# Computational notebook: a nanobody against an antibiotic biosynthesis monooxygenase

The target is an antibiotic biosynthesis monooxygenase from Gammaproteobacteria, and the sequence shown may be one domain of it. The binder is a nanobody, a single antibody domain that reaches its target mainly through three loops, CDR1, CDR2 and CDR3. Every structure and every binding outcome here is computed, and none has been measured. Residues are numbered sequentially along each chain as shown.

Target sequence: MSYQLIVQFKVKDGKADQFVEIMQNAKSRIAEAPGCQGVEVLLSADNPNKVVLSEVWETTELHDQYAAKMRESGSMDQMATFLDGMPESEIFEIK

Starting design, the first baseline: EVQLVESGGGVVQPGGSLRLSCVASRIDYRLYVMAWYRQTPGNQRDWLATIWLSGITAYADSVKGRFTVSRDNAKNTVYLQMNSLRPEDTALYYCRDFDYDYWGQGTLVTVSS

Predicted starting complex, target first:
């Protein structure tokens, strides 16, 4: 059984290309984390400022370990200046 | 279980100021990426401001220049300084934790003459 995490970002006008590049660079690091089974960076076809990070995890525990490590390092602060709000996240069980 | 606790709401005249505070119910829970929202009856919660661990901030256009979010990491507390208050700022104010999606019960701000 695996889990999909969806994180939605509202990006400042004119910053989406730069933000996507940052997310593409982070993608390989996330994909190497224990339990990660896939990562995709999505740009909304209808909203040029909406970016989605989709991650697939073997267990929620393995995702939580990775997230705690990123939280402690402050790595998420790199994103802050590109964003126009708080990111939204939800994790789903893949059936 | 962690709950967020907002405080500092009250009744104030137009043009006045209030400072709201947000703390966690457990002293060992470190606040990380935090945001302030507000809600009027019958409406969705509106995002106002976000603050990251390093102190970087973002604001909704409706409050930019009047509201300031800040943090004191030594006290594990996040603040919302509200200046030049208007009657339309009357609402229930919430803080929110991004990582675990915790919310408080809110603190009421009433701006009226």

In the starting model, the binder sits on a target helix around R71 to A80 and on the neighbouring stretch from D84 to S89. From CDR1, the backbone of R30 hydrogen-bonds to target R71, Y32 lies against R71 and M76, and A35 meets M86. From CDR2, T50 touches M86, W52 covers D77 and A80, S54 hydrogen-bonds to D77 through both backbone and side chain, and I56 rests on A80. From CDR3, R96 pairs with E88, F98 nestles among M76, M86, P87 and S89, and D99 pairs with R71. Framework residue W47 leans on D84 and G85.

## 1. R96K

The mutation is R to K at position 96, in CDR3. In the baseline, R96 lies against target M86 and forms a salt bridge with E88.

Predicted binding by the R96K mutant resembles that of the baseline, which stays as it is. K96 keeps only a light touch on M86, and the salt bridge is no longer modelled. K is still positively charged near the acidic E88, which may be why little changes.

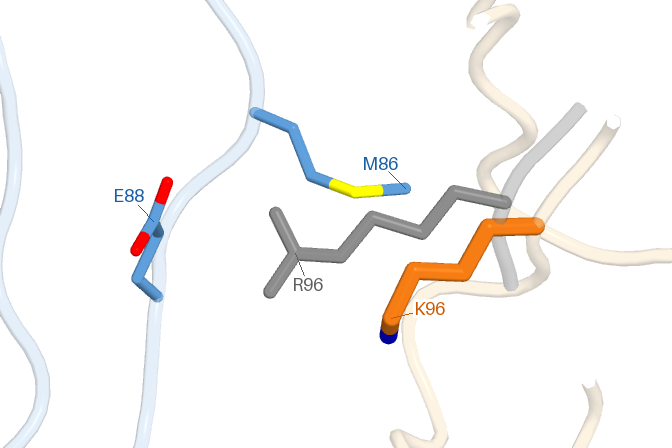
Close-up of R96K, with the old side chain in gray, the new one in orange and target residues M86 and E88 in blue. Here and below, any dashes link polar atoms that lie close in one sampled model; the discussion ignores those that don't recur across predictions.

## 2. R96Y

The same binder position now changes from R to Y, again replacing the side chain that meets target M86 and E88.

For the R96Y mutant, predicted affinity relative to the baseline falls, and by a large margin. The baseline is kept. The model finds no reliable placement for Y96, so its contacts can't be read. A likely factor is charge: Y is neutral and can't form the ionic pair with E88.

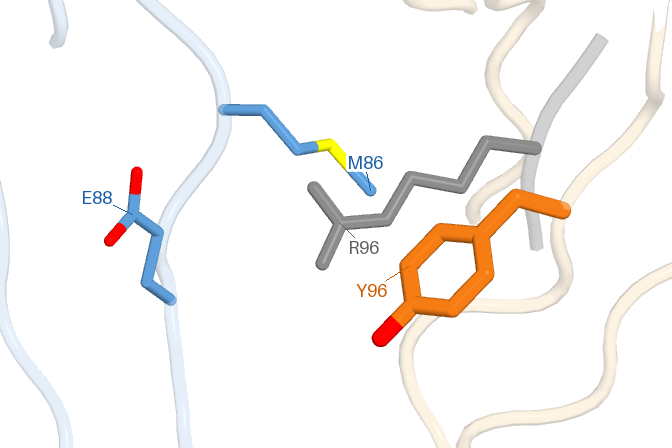
Close-up of R96Y, with target residues M86 and E88.

## 3. A35E, W52F, S54D and Y100M

Four mutations arrive together: A to E at position 35, W to F at 52, S to D at 54 and Y to M at 100. In the baseline, A35 rests on target M86, W52 covers D77 and A80, S54 hydrogen-bonds to D77, and Y100 lightly touches R71.

The four-mutation mutant, scored against the target: a large loss in predicted affinity. The baseline is unchanged. None of the four new side chains has a dependable modelled position. One possible contributor is D54, which would bring a second negative charge towards D77, but the mutations are not separated and no single one can be blamed.

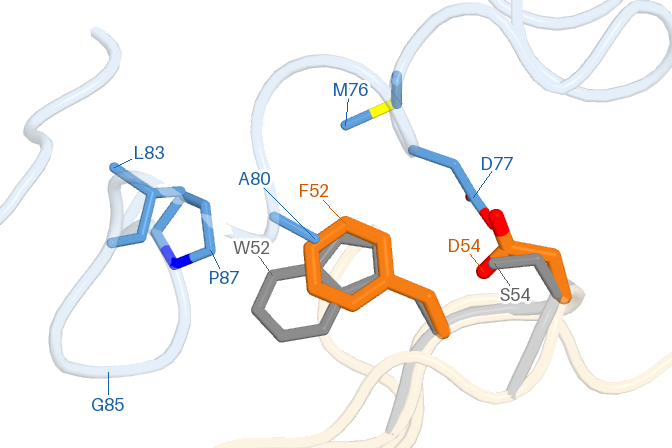
Close-up of W52F and S54D, with the variant laid onto the earlier design's pose and target residues M76, D77, A80, L83, G85 and P87.

## 4. F98I

The mutation is F to I at position 98, in CDR3. The F98 ring sits among target residues M76, M86, P87 and S89.

If F98I were made, binding of this binder to the target would probably be badly compromised. The baseline stays. No trustworthy pose emerges for I98. I is greasy but lacks the flat aromatic ring, so it probably can't cover the same surface.

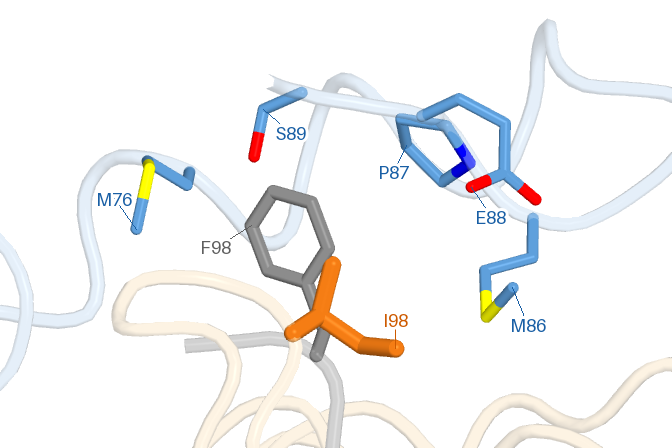
Close-up of F98I, with target residues M76, M86, P87, E88 and S89.

## 5. D99W

The mutation is D to W at position 99, in CDR3. D99 lies against target R71 and forms a salt bridge with it.

The verdict on D99W is unchanged predicted binding, and the baseline is retained. W99 gives up the ionic pair but spreads over A67, M70, R71 and M76, while the neighbouring F98 loses its contact with S89. The broad aromatic surface of W may roughly repay the lost charge pairing.

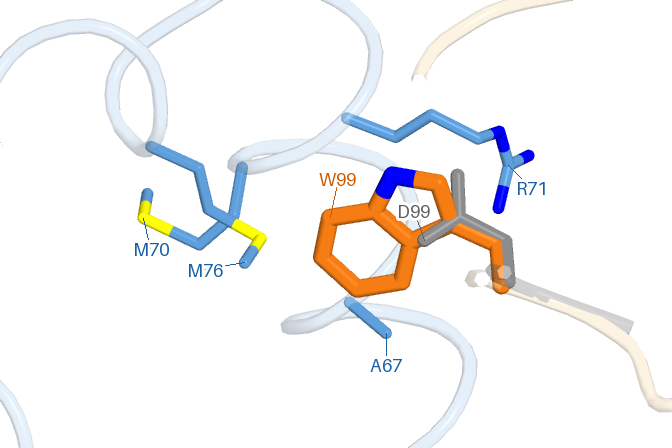
Close-up of D99W, with target residues A67, M70, R71 and M76.

## 6. F98G

Position 98 changes again, this time from F to G, which removes the whole side chain facing target M76, M86, P87 and S89.

Evaluated: F98G. This binder is predicted to bind more weakly than the baseline, which carries on. G98 only grazes M86. Elsewhere, the backbone hydrogen bonds from R30 to R71 and from S54 to D77 disappear, and I56 moves from A80 to D77. With no side chain, G probably leaves the greasy surface uncovered. The contacts don't explain why this loss is smaller than the one for I.

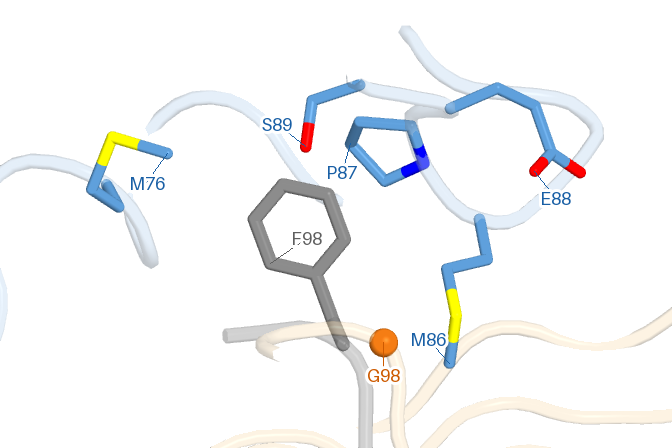
Close-up of F98G, with target residues M76, M86, P87, E88 and S89.

## 7. Y32T

The mutation is Y to T at position 32, in CDR1. The Y32 ring lies against target R71 and M76.

Predicted binding by the Y32T mutant trails that of the baseline, so the baseline holds. T32 has no confidently modelled position. T is much smaller and has no ring, so it likely covers less of R71 and M76.

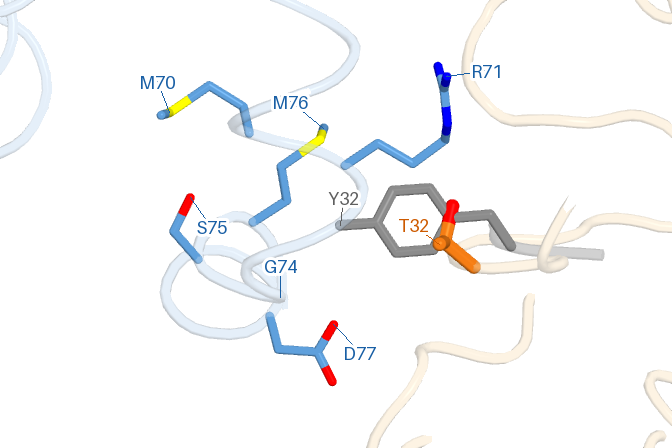
Close-up of Y32T, with target residues M70, R71, G74, S75, M76 and D77.

## 8. Y29L

The mutation is Y to L at position 29, at the edge of CDR1, where Y29 makes only slight contact with target R71.

For the Y29L mutant, predicted affinity relative to the baseline stays level, and the baseline is not replaced. L29 has no lasting contact with the target. Around it, L31 now meets R71 and E72, and V33 meets M86, while the R30 backbone hydrogen bond to R71, the R96 contact with M86 and the F98 contact with S89 are lost. These gains and losses may roughly cancel.

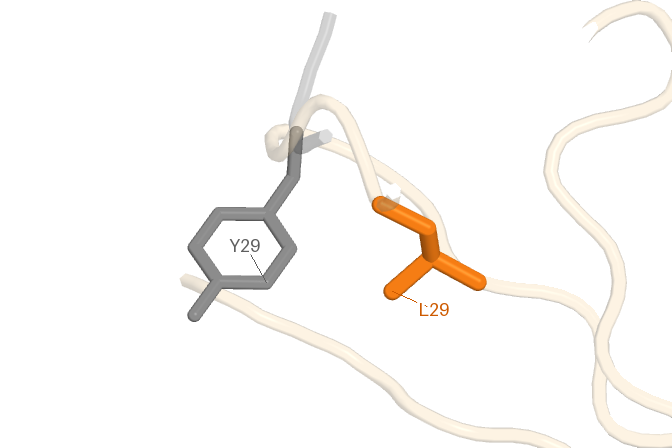
Close-up of Y29L, with the old binder laid onto the new pose and no target residue close enough to be drawn.

## 9. F98V

The mutation is F to V at position 98, where the ring contacts target M76, M86, P87 and S89.

The F98V mutant, scored against the target: a large loss in predicted affinity. The baseline stands. The model is unsure where V98 goes. Like I, V is greasy but small and ringless, so it probably fills this site poorly.

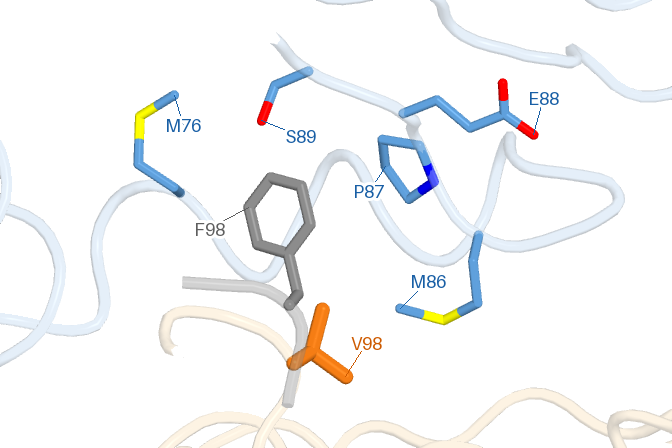
Close-up of F98V, with target residues M76, M86, P87, E88 and S89.

## 10. Y32R

The mutation is Y to R at position 32, replacing the ring that lies on target R71 and M76.

If Y32R were made, binding of this binder to the target would probably be compromised. The baseline is kept. R32 can't be placed with confidence. It swaps an aromatic ring for a positive charge near R71, which is itself positive, so repulsion may play a part.

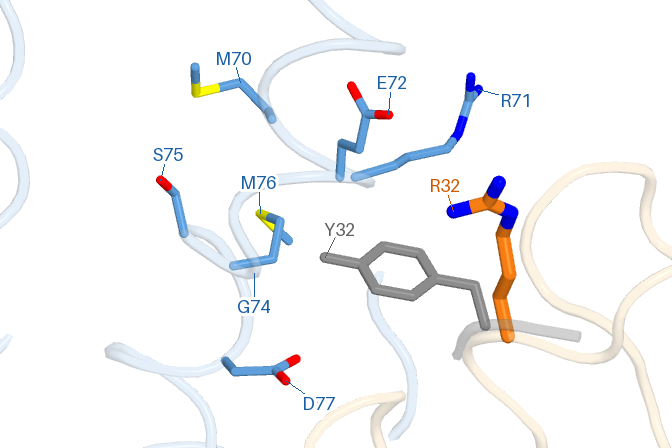
Close-up of Y32R, with target residues M70, R71, E72, G74, S75, M76 and D77.

## 11. Y32D

The mutation is Y to D at position 32, so an acid takes the place of the ring against target R71 and M76.

The verdict on Y32D is reduced predicted binding, and the baseline remains. D32 has no well-defined modelled contacts. Opposite charge to R71 might have been expected to help, but the loss of the ring's contact area probably costs more.

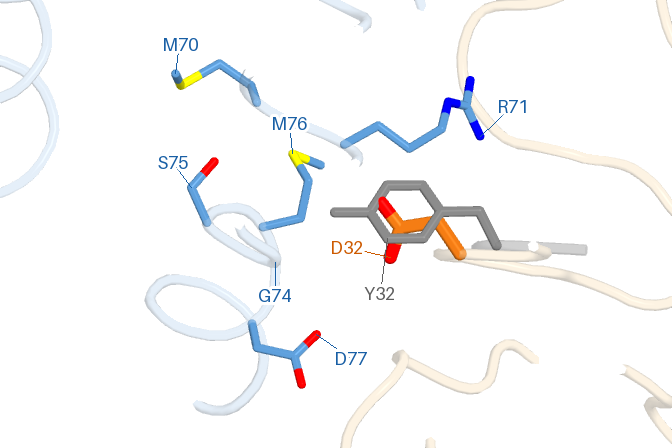
Close-up of Y32D, with target residues M70, R71, G74, S75, M76 and D77.

## 12. Y29E

The mutation is Y to E at position 29, where Y29 only brushes target R71.

Evaluated: Y29E. This binder is predicted to bind more strongly than the baseline, and it becomes the new baseline. E29 forms a salt bridge with R71. Y32 gains a hydrogen bond to D77, V33 reaches M86 and I56 adds D77. In exchange, the backbone hydrogen bonds of R30 and S54 and the F98 contact with M76 are lost. The likeliest reason for the gain is the pairing of opposite charges at R71.

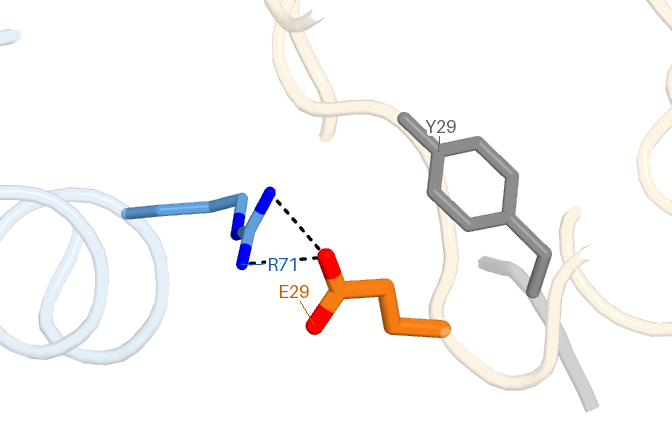
Close-up of Y29E, with target residue R71.

## 13. R96D

The mutation is R to D at position 96, made on the baseline that carries E29. R96 lies on target M86 and pairs with E88.

Predicted binding by the R96D mutant trails far behind that of the baseline, which is retained. D96 has no believable modelled pose. The change reverses the charge facing E88, so attraction probably gives way to repulsion.

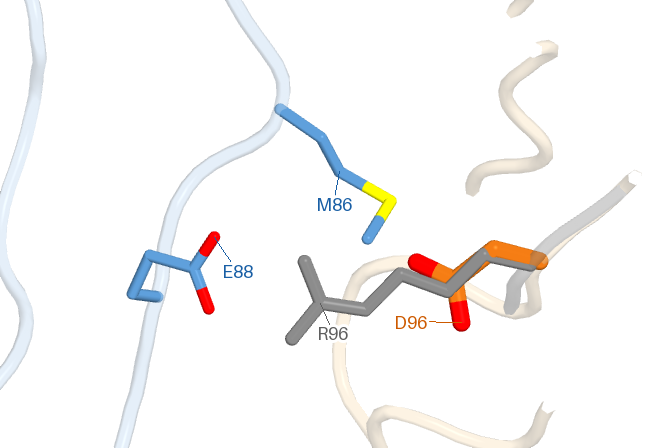
Close-up of R96D, with the variant laid onto the earlier design's pose and target residues M86 and E88.

## 14. L53K

The mutation is L to K at position 53, in CDR2. L53 has no steady contact with the target.

For the L53K mutant, predicted affinity relative to the baseline falls, and the baseline stays. K53 makes no steady contact either. Y32 gains M76, and two close pairs of like charge ease apart: binder K64 with target K12, and binder D101 with target E88. Those shifts look favourable, so the contacts don't explain the loss.

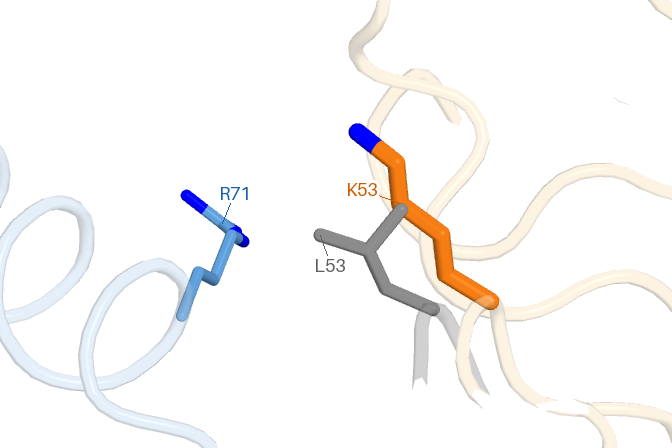
Close-up of L53K, with target residue R71.

## 15. V33I, I56V, Y59R and F98Y

Four mutations come together: V to I at position 33, I to V at 56, Y to R at 59 and F to Y at 98. In the baseline, V33 meets target M86, I56 meets D77 and A80, Y59 lightly touches K12 and D84, and F98 covers M86, P87, E88 and S89.

The four-mutation mutant, scored against the target: a gain in predicted affinity. All four mutations join E29 in the new baseline. I33 now reaches P87 as well as M86, V56 keeps D77 only, and R59 still grazes K12. Y98 holds the contacts of F98 and adds a hydrogen bond to S89. That polar hydroxyl on an intact ring may help, but the gain belongs to the set and can't be divided.

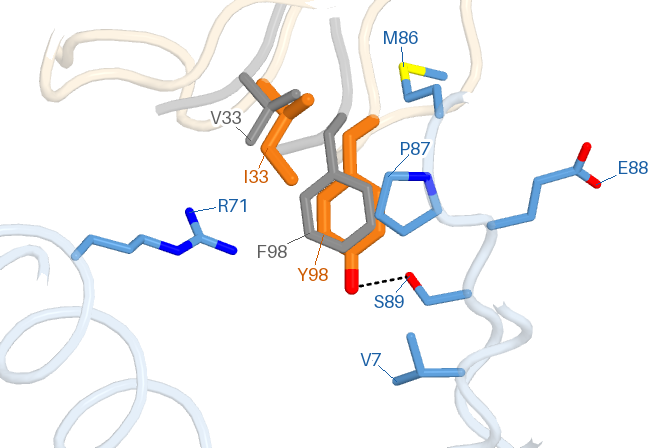
Close-up of F98Y and V33I, with target residues V7, R71, M86, P87, E88 and S89.

## 16. A58G

The mutation is A to G at position 58, in CDR2, where A58 lightly touches target A80 and L83.

If A58G were made, binding of this binder to the target would probably be improved. G58 enters the baseline. G58 itself only skims A80, but W52 gains M79, and S54 regains its backbone hydrogen bond to D77 and lies closer against it. T50 loses M86 and W52 loses L83. The smaller residue may let its neighbours settle better against the helix.

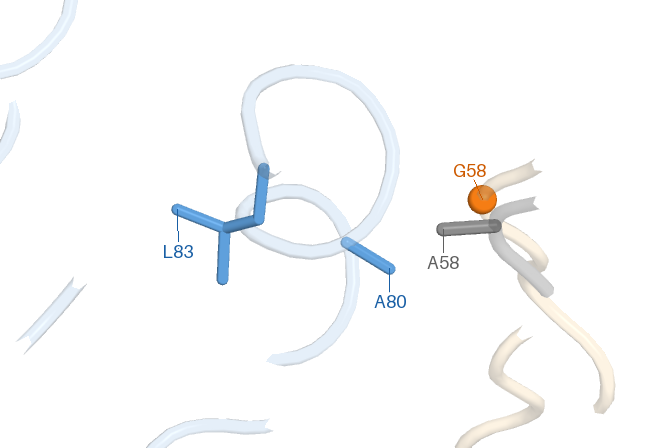
Close-up of A58G, with target residues A80 and L83.

## 17. G58F

The mutation is G to F at position 58, where G58 barely meets target A80.

The verdict on G58F is greatly reduced predicted binding, and the baseline keeps G58. F58 can't be positioned reliably. A bulky ring probably doesn't fit where the binder runs so close to the target.

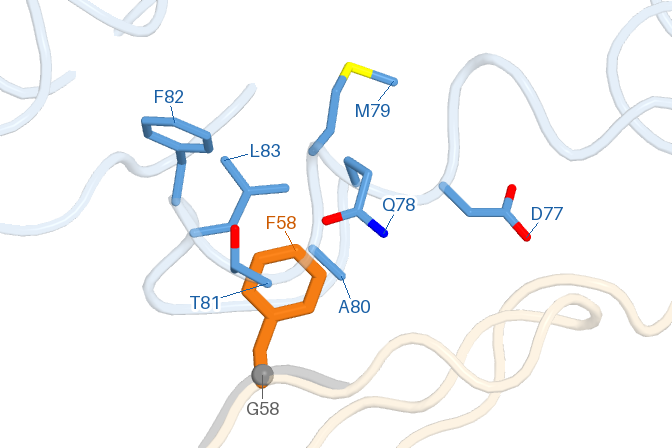
Close-up of G58F, with the variant laid onto the earlier design's pose and target residues D77, Q78, M79, A80, T81, F82 and L83.

## 18. Y32D on the current baseline

Y to D at position 32 returns in a changed setting. Y32 now lies on target R71 and hydrogen-bonds to D77.

Evaluated: Y32D. This binder is predicted to bind far more weakly than the baseline, which is unchanged. Here D32 is placed, and it forms a salt bridge with R71. However, the hydrogen bond to D77 is gone, I33 loses P87, and W52 trades D77 and M79 for L83. One new ionic pair probably can't repay the lost ring and the contacts that go with it.

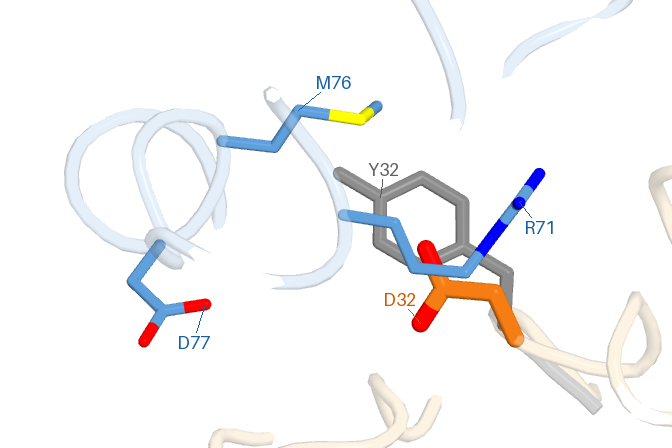
Close-up of Y32D, with target residues R71, M76 and D77.

## 19. Y32D, V56I, R59Y and Y98F

Four mutations are made at once: Y to D at position 32, V to I at 56, R to Y at 59 and Y to F at 98. In the baseline, Y32 meets target R71 and D77, V56 rests on D77 and Q78, the backbone of R59 hydrogen-bonds to K12, and Y98 covers M86, P87 and S89 with a hydrogen bond to S89.

Predicted binding by this mutant trails far behind that of the baseline, which stands. None of the four new side chains has a secure placement. Y32D alone already costs a great deal on this baseline, so the result says little about the other three.

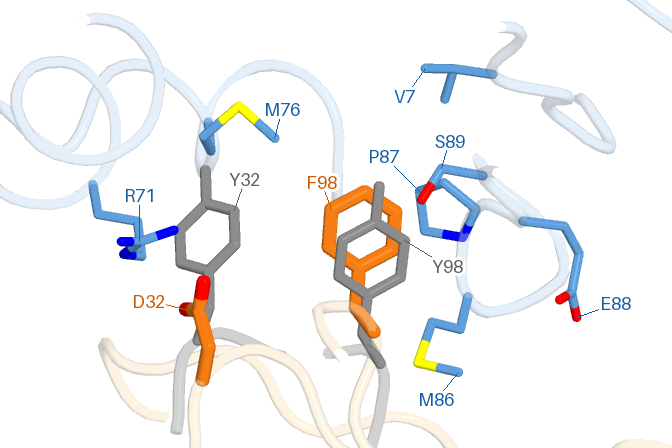
Close-up of Y98F and Y32D, with target residues V7, R71, M76, M86, P87, E88 and S89.

## The best design

The best design is the baseline reached with A58G. It carries Y29E, V33I, I56V, A58G, Y59R and F98Y, and its predicted binding is far stronger than that of the start.

Final design: EVQLVESGGGVVQPGGSLRLSCVASRIDERLYIMAWYRQTPGNQRDWLATIWLSGVTGRADSVKGRFTVSRDNAKNTVYLQMNSLRPEDTALYYCRDYDYDYWGQGTLVTVSS

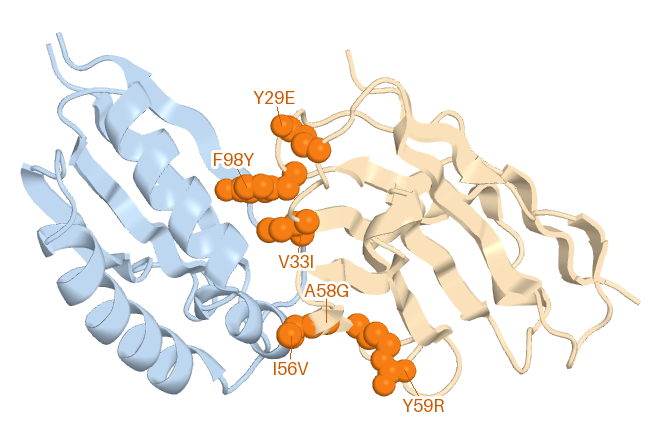
The whole final complex, with the target in pale blue, the binder in pale orange and the side chains that differ from the start as orange spheres.

## What this target wants from a binder

The predictions favor aromatic rings at two binder positions. At 32, Y serves target R71 and D77, while T, R and D all lose, even when D pairs with R71. At 98, a ring covers M86, P87 and S89, while I, V and G all lose. Y98 adds a hydrogen bond to S89, though its advantage over F was never tested alone.

Charge matters at the edges. Position 96 favors a positive side chain near E88: R and K rank alike, while neutral Y and acidic D fall far behind. Position 29 favors E, which pairs with R71, whereas L merely matches the original Y. Position 99 is more forgiving, since D and W score alike by different contacts.

Position 58 wants to be small: G improves on A, and F is strongly disfavored. I33, V56 and R59 are reasonable to keep, but they were gained as a group. Position 53 is best left as L, for reasons the contacts don't show.

A35, W52, S54 and Y100 were changed only together, with a large loss, so their separate roles stay open. Keeping W52 and S54 is the cautious choice, since both meet D77 in the final model. Above all, the predictions warn against trading a ring for a small or charged side chain at 32 or 98, putting an acid opposite E88, or crowding position 58.